A minibinder against a bacterial START domain-containing protein

The target is a bacterial START domain-containing protein, and the sequence shown may be just one domain of it. The site is largely hydrophobic, made of two loop segments and the face of an adjoining helix.

Target sequence: MSFGKGVKSQNLLDSLHVEDGWIINNILDDGTHFYTKNIKALNQVAVKVSQVTNIFPKYIKSVVMDLDKYGEFLSNSNTMSSSILFLAEEYVDGYQHIRVSLPFFSDRRYCFRMFDQDLPLDSSGAFVEWFLLDENLEYANFLKQNNPEATYINIGSGAWSAKVIDSSRYDISYRLIMDPGGAIPDFLIQKINSISIINLFHDVMSEAKRRATF

Starting binder: MTLEEALEIINKDPEMKKIFDQYLEWLADKAGLDEDDLEGGKYEEKYRELAEYVIEEVRKRQRARRQ

Predicted complex (target, then binder):
Amino acid sequence: MSFGKGVKSQNLLDSLHVEDGWIINNILDDGTHFYTKNIKALNQVAVKVSQVTNIFPKYIKSVVMDLDKYGEFLSNSNTMSSSILFLAEEYVDGYQHIRVSLPFFSDRRYCFRMFDQDLPLDSSGAFVEWFLLDENLEYANFLKQNNPEATYINIGSGAWSAKVIDSSRYDISYRLIMDPGGAIPDFLIQKINSISIINLFHDVMSEAKRRATF
Amino acid sequence: MTLEEALEIINKDPEMKKIFDQYLEWLADKAGLDEDDLEGGKYEEKYRELAEYVIEEVRKRQRARRQ
């Protein structure tokens, strides 16, 4: 079945948001929960991390949307570059390039569109969503001139969500699916994805905490 | 092939050994999996798959360089 070629970004986001199918795989020492979910239509595994925090979602959103500052707060910033391609009123388009230090694994790159919304303090829901853009459309000329040797990732989406626990606590989650491509054993892909989402989640939460106290 | 057979092939080819050691280093450092988790542990089948992957990819590149 060739749904991957015709699958819209909303279909990927819908699959991430469905609660059925998330299986807990690990609880880290700091209470971070890590989950996986098989997305049968794509023959791919989605990942989710979650943590209960007293950080208001607006601070987390501000960090996630701050694409030009990722190099300042990510602990692995020497392996990722992140920049804004276009800033619209209701979304931002970004570009990221990722170096992976594994043999036979070329650098990865992608353009993405990211939407944010404010959540009322007593409301649960997604406050950031993104999807990858087609390499042959809006930014094709940019891509010809920037990292043309890197593998473009065409399939991916993600969402940051908050669930209200009480007046001062939220269950914050980040869910994503991304096919990094290449003929790499599936368990390495799973490990790369799990490490990447956990590290990004922790770095975002740490920066959000810093911003909330200043 | 078996894990032992794959490891024997890798250990006799310096290029395969170098590449495989880079994967082992990544698994230990970034993924938290050492040889005890891989060989004889719950990841032994995945360890075998990685060894076969390295053998295949190195051989493909060696053949391409001879053209």
């Amino acid at each position: 079945m060739s749904f991957g070629k015709g699958v819209k970004s909303q279909n990927l986001l819908d699959s991430l948001h469905v609660e059925d199918g998330w299986i807990i795989n690990n609880i880290l020492d700091d209470g971070t929960h890590f989950y996986t979910k098989n997305i049968k239509a794509l023959n791919q595994v989605a990942v989710k991390v979650s943590q209960v925090t007293n950080i208001f979602p607006k601070y987390i959103k501000s960090v996630v949307m701050d694409l030009d500052k990722y190099g300042e707060f990510l602990s692995n910033s020497n392996t990722m570059s992140s920049s804004i391609l276009f800033l619209a009123e209701e979304y931002v388009d970004g570009y990221q390039h990722i170096r992976v230090s594994l043999p036979f694994f070329s650098d990865r790159r992608y353009c993405f569109r990211m939407f944010d919304q404010d959540l009322p303090l007593d409301s649960s829901g997604a406050f950031v969503e993104w999807f990858l853009l087609d390499e042959n459309l809006e930014y094709a000329n940019f891509l010809k001139q920037n990292n043309p040797e890197a593998t473009y990732i065409n399939i991916g989406s993600g969402a940051w969500s908050a669930k209200v626990i009480d007046s001062s606590r939220y269950d914050i989650s980040y869910r994503l699916i991304m096919d990094p491509g290449g003929a790499i054993p599936d368990f390495l892909i799973q490990k790369i994805n799990s490490i990447s989402i956990i590290n990004l989640f922790h770095d975002v939460m740490s920066e959000a905490k810093r911003r909330a106290t200043f | 092939m078996t894990l032992e057979e794959a490891l024997e092939i890798i250990n006799k080819d310096p290029e395969m050994k170098k590449i495989f050691d880079q994967y082992l280093e990544w698994l230990a450092d970034k993924a938290g999996l050492d040889e005890d988790d891989l060989e004889g542990g719950k990841y032994e089948e995945k360890y075998r798959e990685l060894a076969e992957y390295v053998i295949e990819e190195v051989r493909k590149r060696q053949r391409a360089r001879r053209q």

All structures and binding outcomes described here come from computation, not experiment. The binder is 67 residues long, so every residue numbered above 100 belongs to the target.

One target loop runs from S101 to F105 and presents L102, P103 and F104. The other runs from G182 to P185 and leads into a helix bearing F187, L188, K191, I192 and I195. The starting binder meets this surface with its second and third helices. On helix 2, I19, Q22 and Y23 gather around the target's P103, W26 reaches from L102 to the target helix, L27 touches F187, and A31 touches K191. On helix 3, K46 and L50 lie against F187, Y53 covers A183 to P185, and V58 and R61 meet F104. Each mutant is built on the running best and compared with it, beginning with this design.

Mutant 1. The interaction made by the K46Q variant is predicted to gain strength over the running best. Position 46 on helix 3 rests against the target's F187 as either lysine or glutamine, and the only contact change is that binder Y53 leaves A183. A neutral amide may suit the edge of this hydrophobic patch better than a charge does, though the contacts themselves show no reason for the gain. K46Q is carried forward.

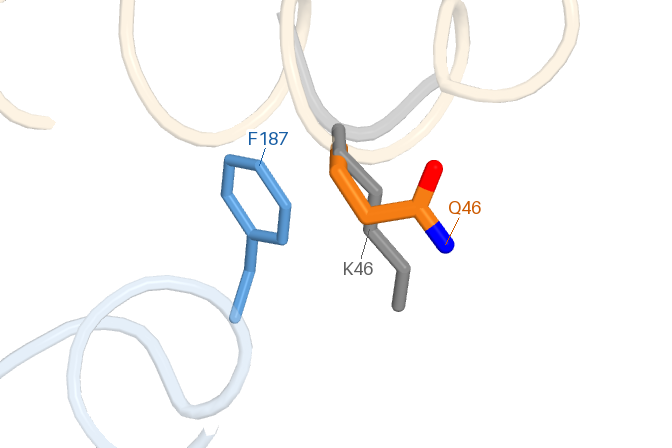
K46Q beside target F187, with the old side chain in gray, the new one in orange and the target's residues in blue. Each close-up shows one of several predicted models, with close polar atoms joined by dashes; only those that persist from model to model count as bonds in the text.

Mutant 2. L50Q is predicted to be far looser than the running best. Binder L50, on helix 3, only grazes the target's L188 in the current model, yet with glutamine there the complex cannot be modelled with confidence. A polar amide may be costly in this hydrophobic neighborhood, or the leucine may brace the binder's own helices. Because the edit is made alone, it shows that a lightly contacting residue can matter a great deal. L50 stays.

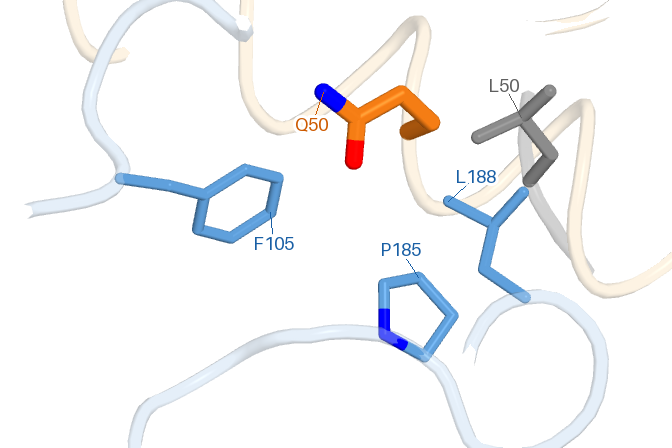
L50Q with target F105, P185 and L188.

Mutant 3. In simulations of the complex, the I19A/Y23A/W26Y/Q46K variant is predicted to bind far less favorably than the running best. No reliable binding arrangement emerges. Before the edits, binder I19 touches P103 and F104, while Y23 lies against L102, P103 and L188 and hydrogen-bonds to the P103 backbone. W26 spans L102, K191, I192 and I195. Removing one aromatic ring and shrinking the other plausibly hollows out the interface, but I19 is also trimmed and the lysine beside F187 is restored, so the blame cannot be divided. All four edits are dropped.

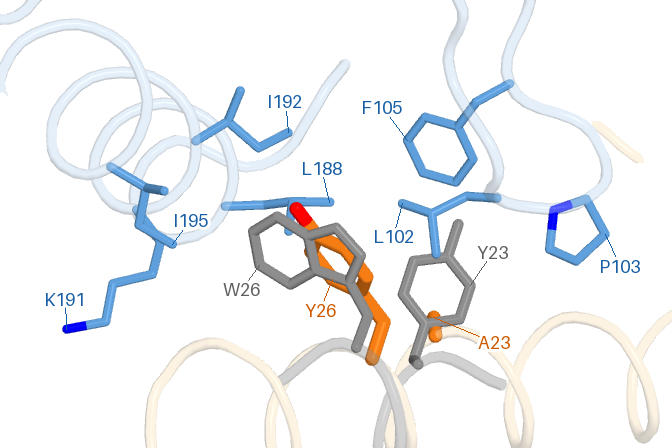
W26Y and Y23A with target L102, P103, L188, K191, I192 and I195.

Mutant 4. If we introduce I19A/R61F, the model predicts tighter binding. Alanine at binder position 19 still reaches P103 and F104, so a small side chain is enough there, and I19A is unlikely to be the sole cause of the failure in mutant 3. At position 61 on helix 3, phenylalanine replaces arginine against F104, offering an aromatic partner in place of a flexible, charged one. Binder Y53 regains A183, while E57 slips away from F104. Either edit could supply the gain, and both are kept.

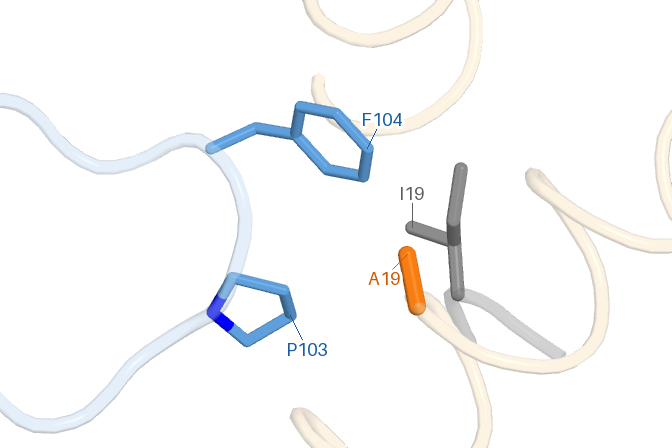
I19A with target P103 and F104.

Mutant 5. Introducing Y23W/K30V/A31Q/F61H lowers the binder's predicted affinity for the target. Tryptophan at 23 keeps the tyrosine's contacts, including the backbone hydrogen bond, and adds F105. Binder V30 settles onto I195, which the lysine only brushes, and E49 picks up F187. Q31 and H61 keep their predecessors' partners, K191 and F104. The added contacts do not explain the decline. Crowding at 23 or 31, or a more polar ring beside F104, could be responsible. None of these edits is retained.

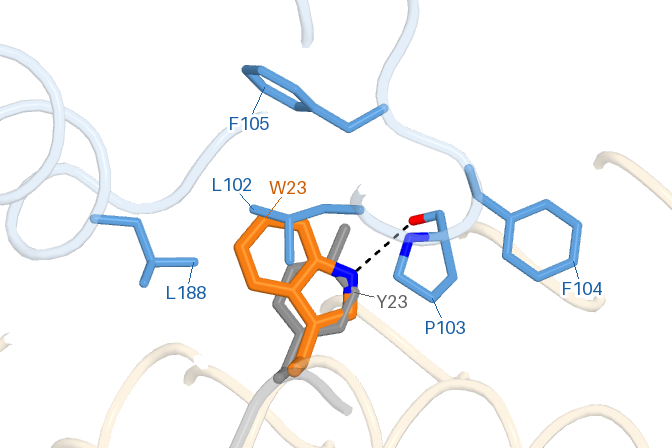
Y23W with target L102, P103, F104, F105 and L188.

Mutant 6. The E39A/E57Q variant is predicted to form a stronger interaction than the running best. Binder position 39 lies in the loop between helices 2 and 3 and has no lasting target contact in either form. Position 57 on helix 3 skims F104 both before and after. Elsewhere, binder E15 comes to rest on F104 and E49 on P185. Removing two negative charges may ease the approach to the target or subtly reseat the binder, but the edited residues show no direct gain. Both edits join the running best.

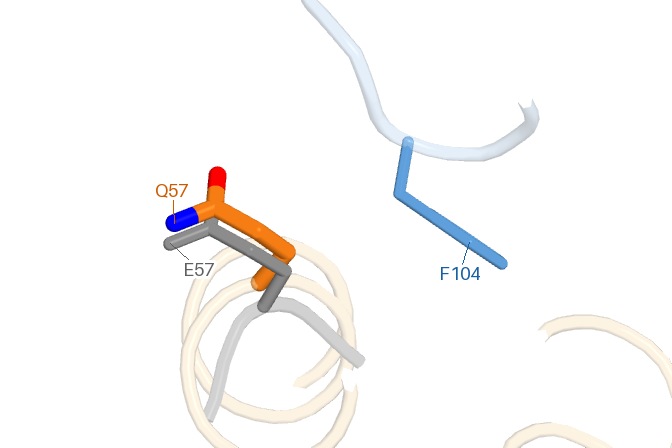
E57Q next to target F104.

Mutant 7. Y23L/Y53W is flagged by the prediction as probably looser than the running best. Leucine at binder position 23 keeps L102 and P103 but loses L188 and, having no hydroxyl, the hydrogen bond to P103. Tryptophan at 53 keeps I184 and P185, gives up L188, reaches F104 and F105, and trades packing on A183 for a hydrogen bond to its backbone. Around F104, binder Q57 moves in while E15 and F61 lose contact. The new interactions apparently do not make up for those lost, and both tyrosines stay.

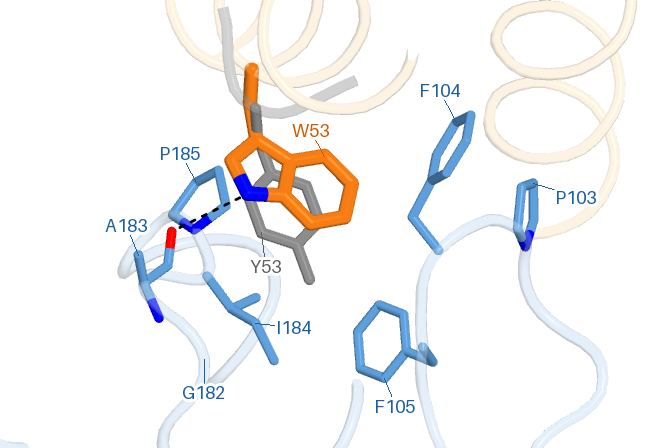
Y53W with target F104, F105, A183, I184 and P185.

Mutant 8. In complex with the target, the Y23L/A39E/Y53F/Q57E variant is predicted to bind less favorably than the running best. Binder L23 now touches only L102. F53 preserves the packing on A183, I184 and P185 and exchanges L188 for F105. The other two edits undo mutant 6, with position 39 still away from the target and 57 still at the fringe of F104. Y23L is common to this mutant and the previous one, which suggests that the tyrosine's reach and hydrogen bond matter, although the restored charges may also contribute. The running best is unchanged.

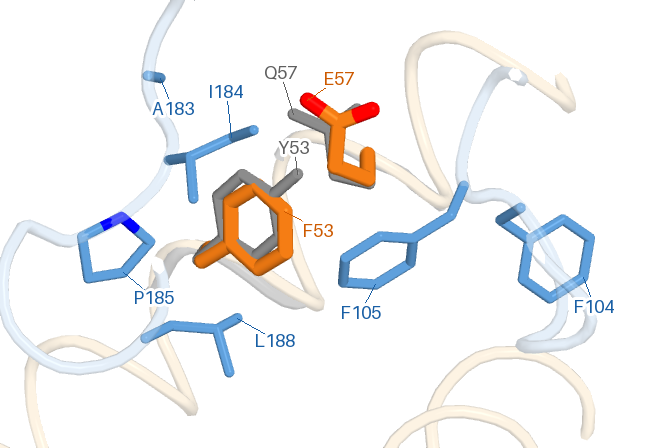
Y53F and Q57E with target F104, F105, A183, I184, P185 and L188.

Mutant 9. With Y23R/A31I/L50M/F61Y, the expected result is much looser binding. The model finds no dependable placement for the binder, so the new contacts are unknown. Arginine brings a charge to where binder Y23 sits among L102, P103 and L188, making it a natural suspect. However, isoleucine also adds bulk beside K191, methionine alters the sensitive position 50 on F187, and tyrosine adds a hydroxyl beside F104. The whole set is discarded.

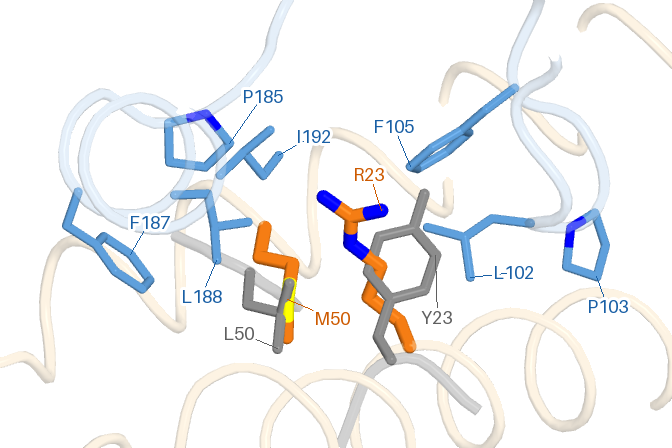
Y23R and L50M with target L102, P103, P185, F187 and L188.

Mutant 10. Introducing L33A/E49R sharply decreases predicted affinity. Binder L33, in the loop after helix 2, lightly touches K191, and alanine falls short of it. Arginine at 49 on helix 3 lies on P185 just as glutamate does, and binder E15 loses F104. These small contact changes do not account for so large a drop. The leucine may anchor the binder's loop, or reversing the charge at 49 may disturb local electrostatics. Neither edit is kept.

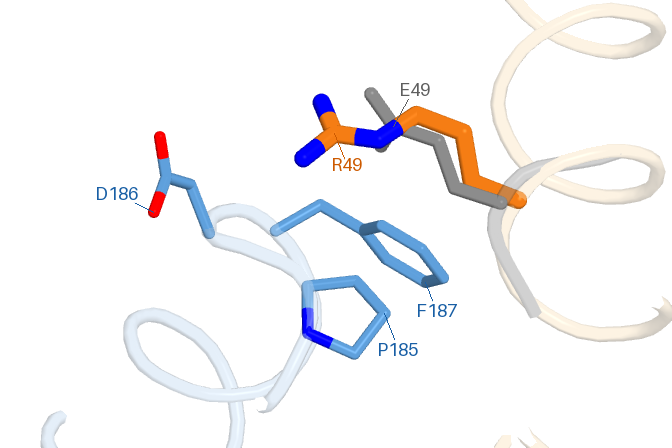
E49R with target P185, D186 and F187.

Mutant 11. The interaction made by E15S/W26I/K30D/V58H is predicted to lose a great deal of strength against the running best. Isoleucine at binder position 26 retains only L102, giving up the tryptophan's hold on L188, K191, I192 and I195. S15 no longer reaches F104, D30 hovers near K191 and S194 instead of I195, and H58 stays on F104. Binder L27 gains K191 and Q57 gains F104, but A31, E49 and Y53 lose K191, P185 and A183, respectively. Losing the broad indole ring is the likeliest cause, though it is not tested alone. These edits are set aside.

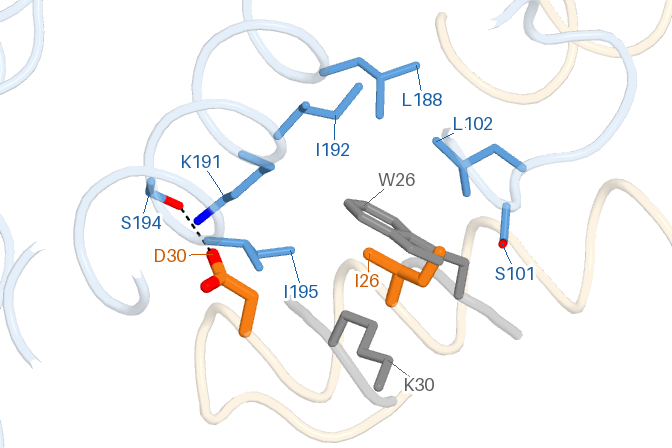
W26I and K30D with target L102, L188, K191, I192, S194 and I195.

Mutant 12. L38F/Y43G/Y47K/V58Y registers in the model as probably tighter than the running best. Phenylalanine at 38 reaches from the binder's loop to the target's F187, which the leucine does not steadily touch. Tyrosine at 58 keeps the valine's contact with F104 and offers a broader surface. Positions 43 and 47 on helix 3 stay clear of the target, so any effect from them is presumably indirect. Aromatic packing on both target phenylalanines is a reasonable explanation, but no single edit can be credited. All four are carried forward.

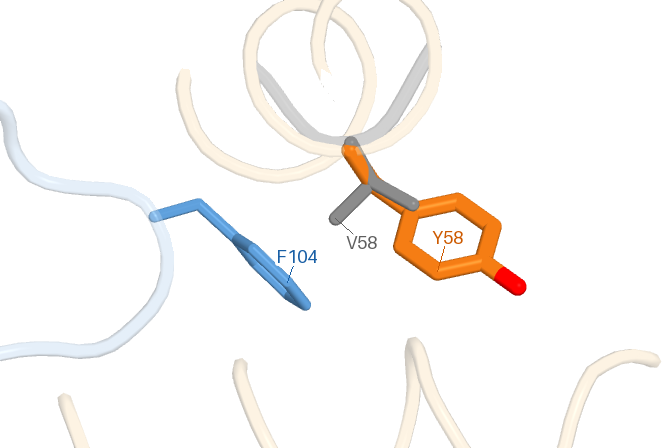
V58Y against target F104.

Mutant 13. In simulation, the Q22D/F38L/Q46L/Y53W variant is predicted to bind much less favorably than the running best. Its position on the target is too uncertain to read contacts from. The edits put a short, charged side chain where binder Q22 meets P103, replace both F38 and Q46 at F187, and enlarge the ring that covers F105 and A183 to P185. L38 is present in earlier running bests, and W53 still allows a defined complex in mutant 7, so Q22D, Q46L or the combination may be responsible. Nothing is adopted.

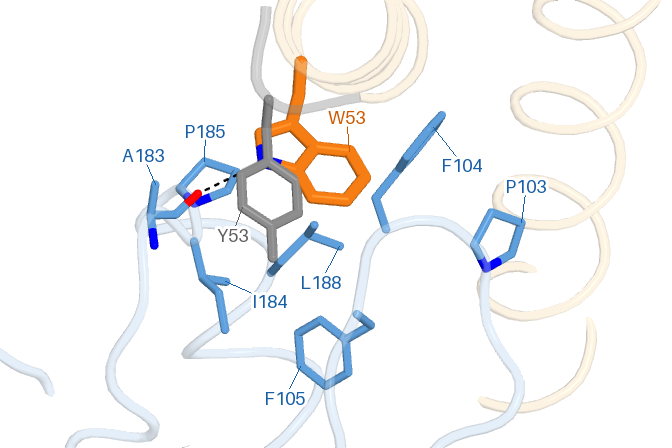
Y53W with target F104, F105, A183, I184 and P185.

Mutant 14. If we introduce W26F/K30M, looser binding is expected. Phenylalanine at binder position 26 holds L102, I192 and I195 but loses K191, while methionine at 30 makes fuller contact with I195 than lysine does. Binder L27 shifts from F187 to K191, and F38 also loses F187. The smaller ring may reseat helix 2 at the expense of the F187 patch. As in mutant 5, a hydrophobic residue at 30 gains contact without producing a better design. W26 and K30 remain.

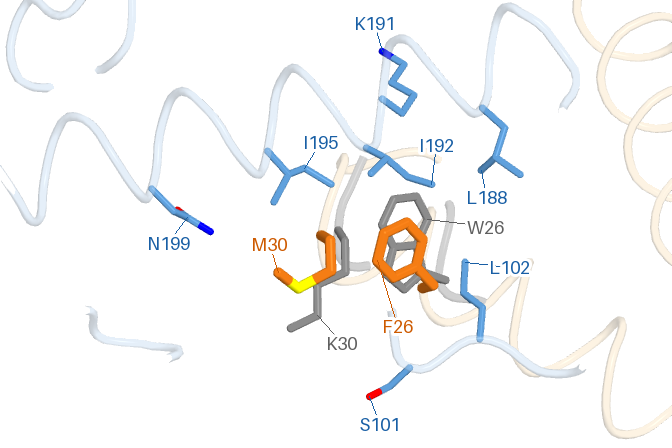
W26F and K30M with target L102, K191, I192 and I195.

Mutant 15. Introducing Q22E/D29E leaves predicted affinity about the same. Glutamate has nearly the shape of glutamine and lies against P103 in the same way, so binder position 22 appears to tolerate a negative charge at this side-chain length. Position 29, also on helix 2, has no persistent target contact as either acid. With no clear gain, the running best stands.

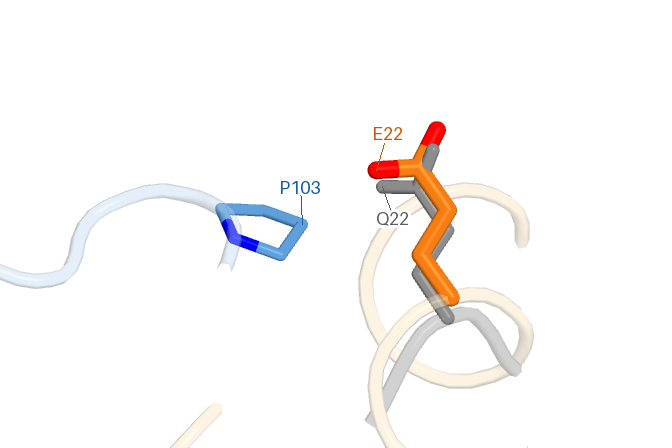
Q22E against target P103.

The best design overall is mutant 12, which differs from the start by I19A/L38F/E39A/Y43G/K46Q/Y47K/E57Q/V58Y/R61F. It is predicted to bind far better than the starting design, and its interface is modelled with confidence.

Final binder: MTLEEALEIINKDPEMKKAFDQYLEWLADKAGLDEDDFAGGKGEEQKRELAEYVIEQYRKFQRARRQ

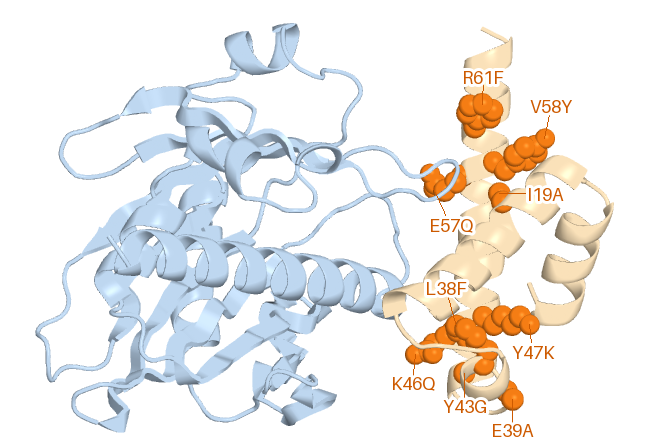
The whole final complex, with the target in pale blue, the binder in pale orange and the side chains that differ from the start as orange spheres.

The predictions favor a binder that keeps three large aromatic side chains at the center of the site. Binder Y23 packs among the target's L102, P103 and L188 and hydrogen-bonds to the P103 backbone, W26 bridges L102 and the target helix, and Y53 covers F105 and A183 to P185. Every mutant that replaces one of them is predicted to bind more weakly, although each also carries other edits. The clearest single-position evidence favors leucine over polar glutamine at 50, and glutamine over lysine at 46.

Around that center, the predictions favor hydrophobic cover for the target's phenylalanines, with binder L27, F38 and L50 on F187, and Y58, F61 and a small A19 on F104. Position 22 accepts glutamine or glutamate, and neutral residues at 39 and 57 are favored as a pair. The changes to avoid are shrinking or swapping the central aromatics, making position 50 polar, and combining the loss of L33 with a charge reversal at 49. Extra contacts are not enough on their own, since several mutants gain them and still have weaker predicted binding.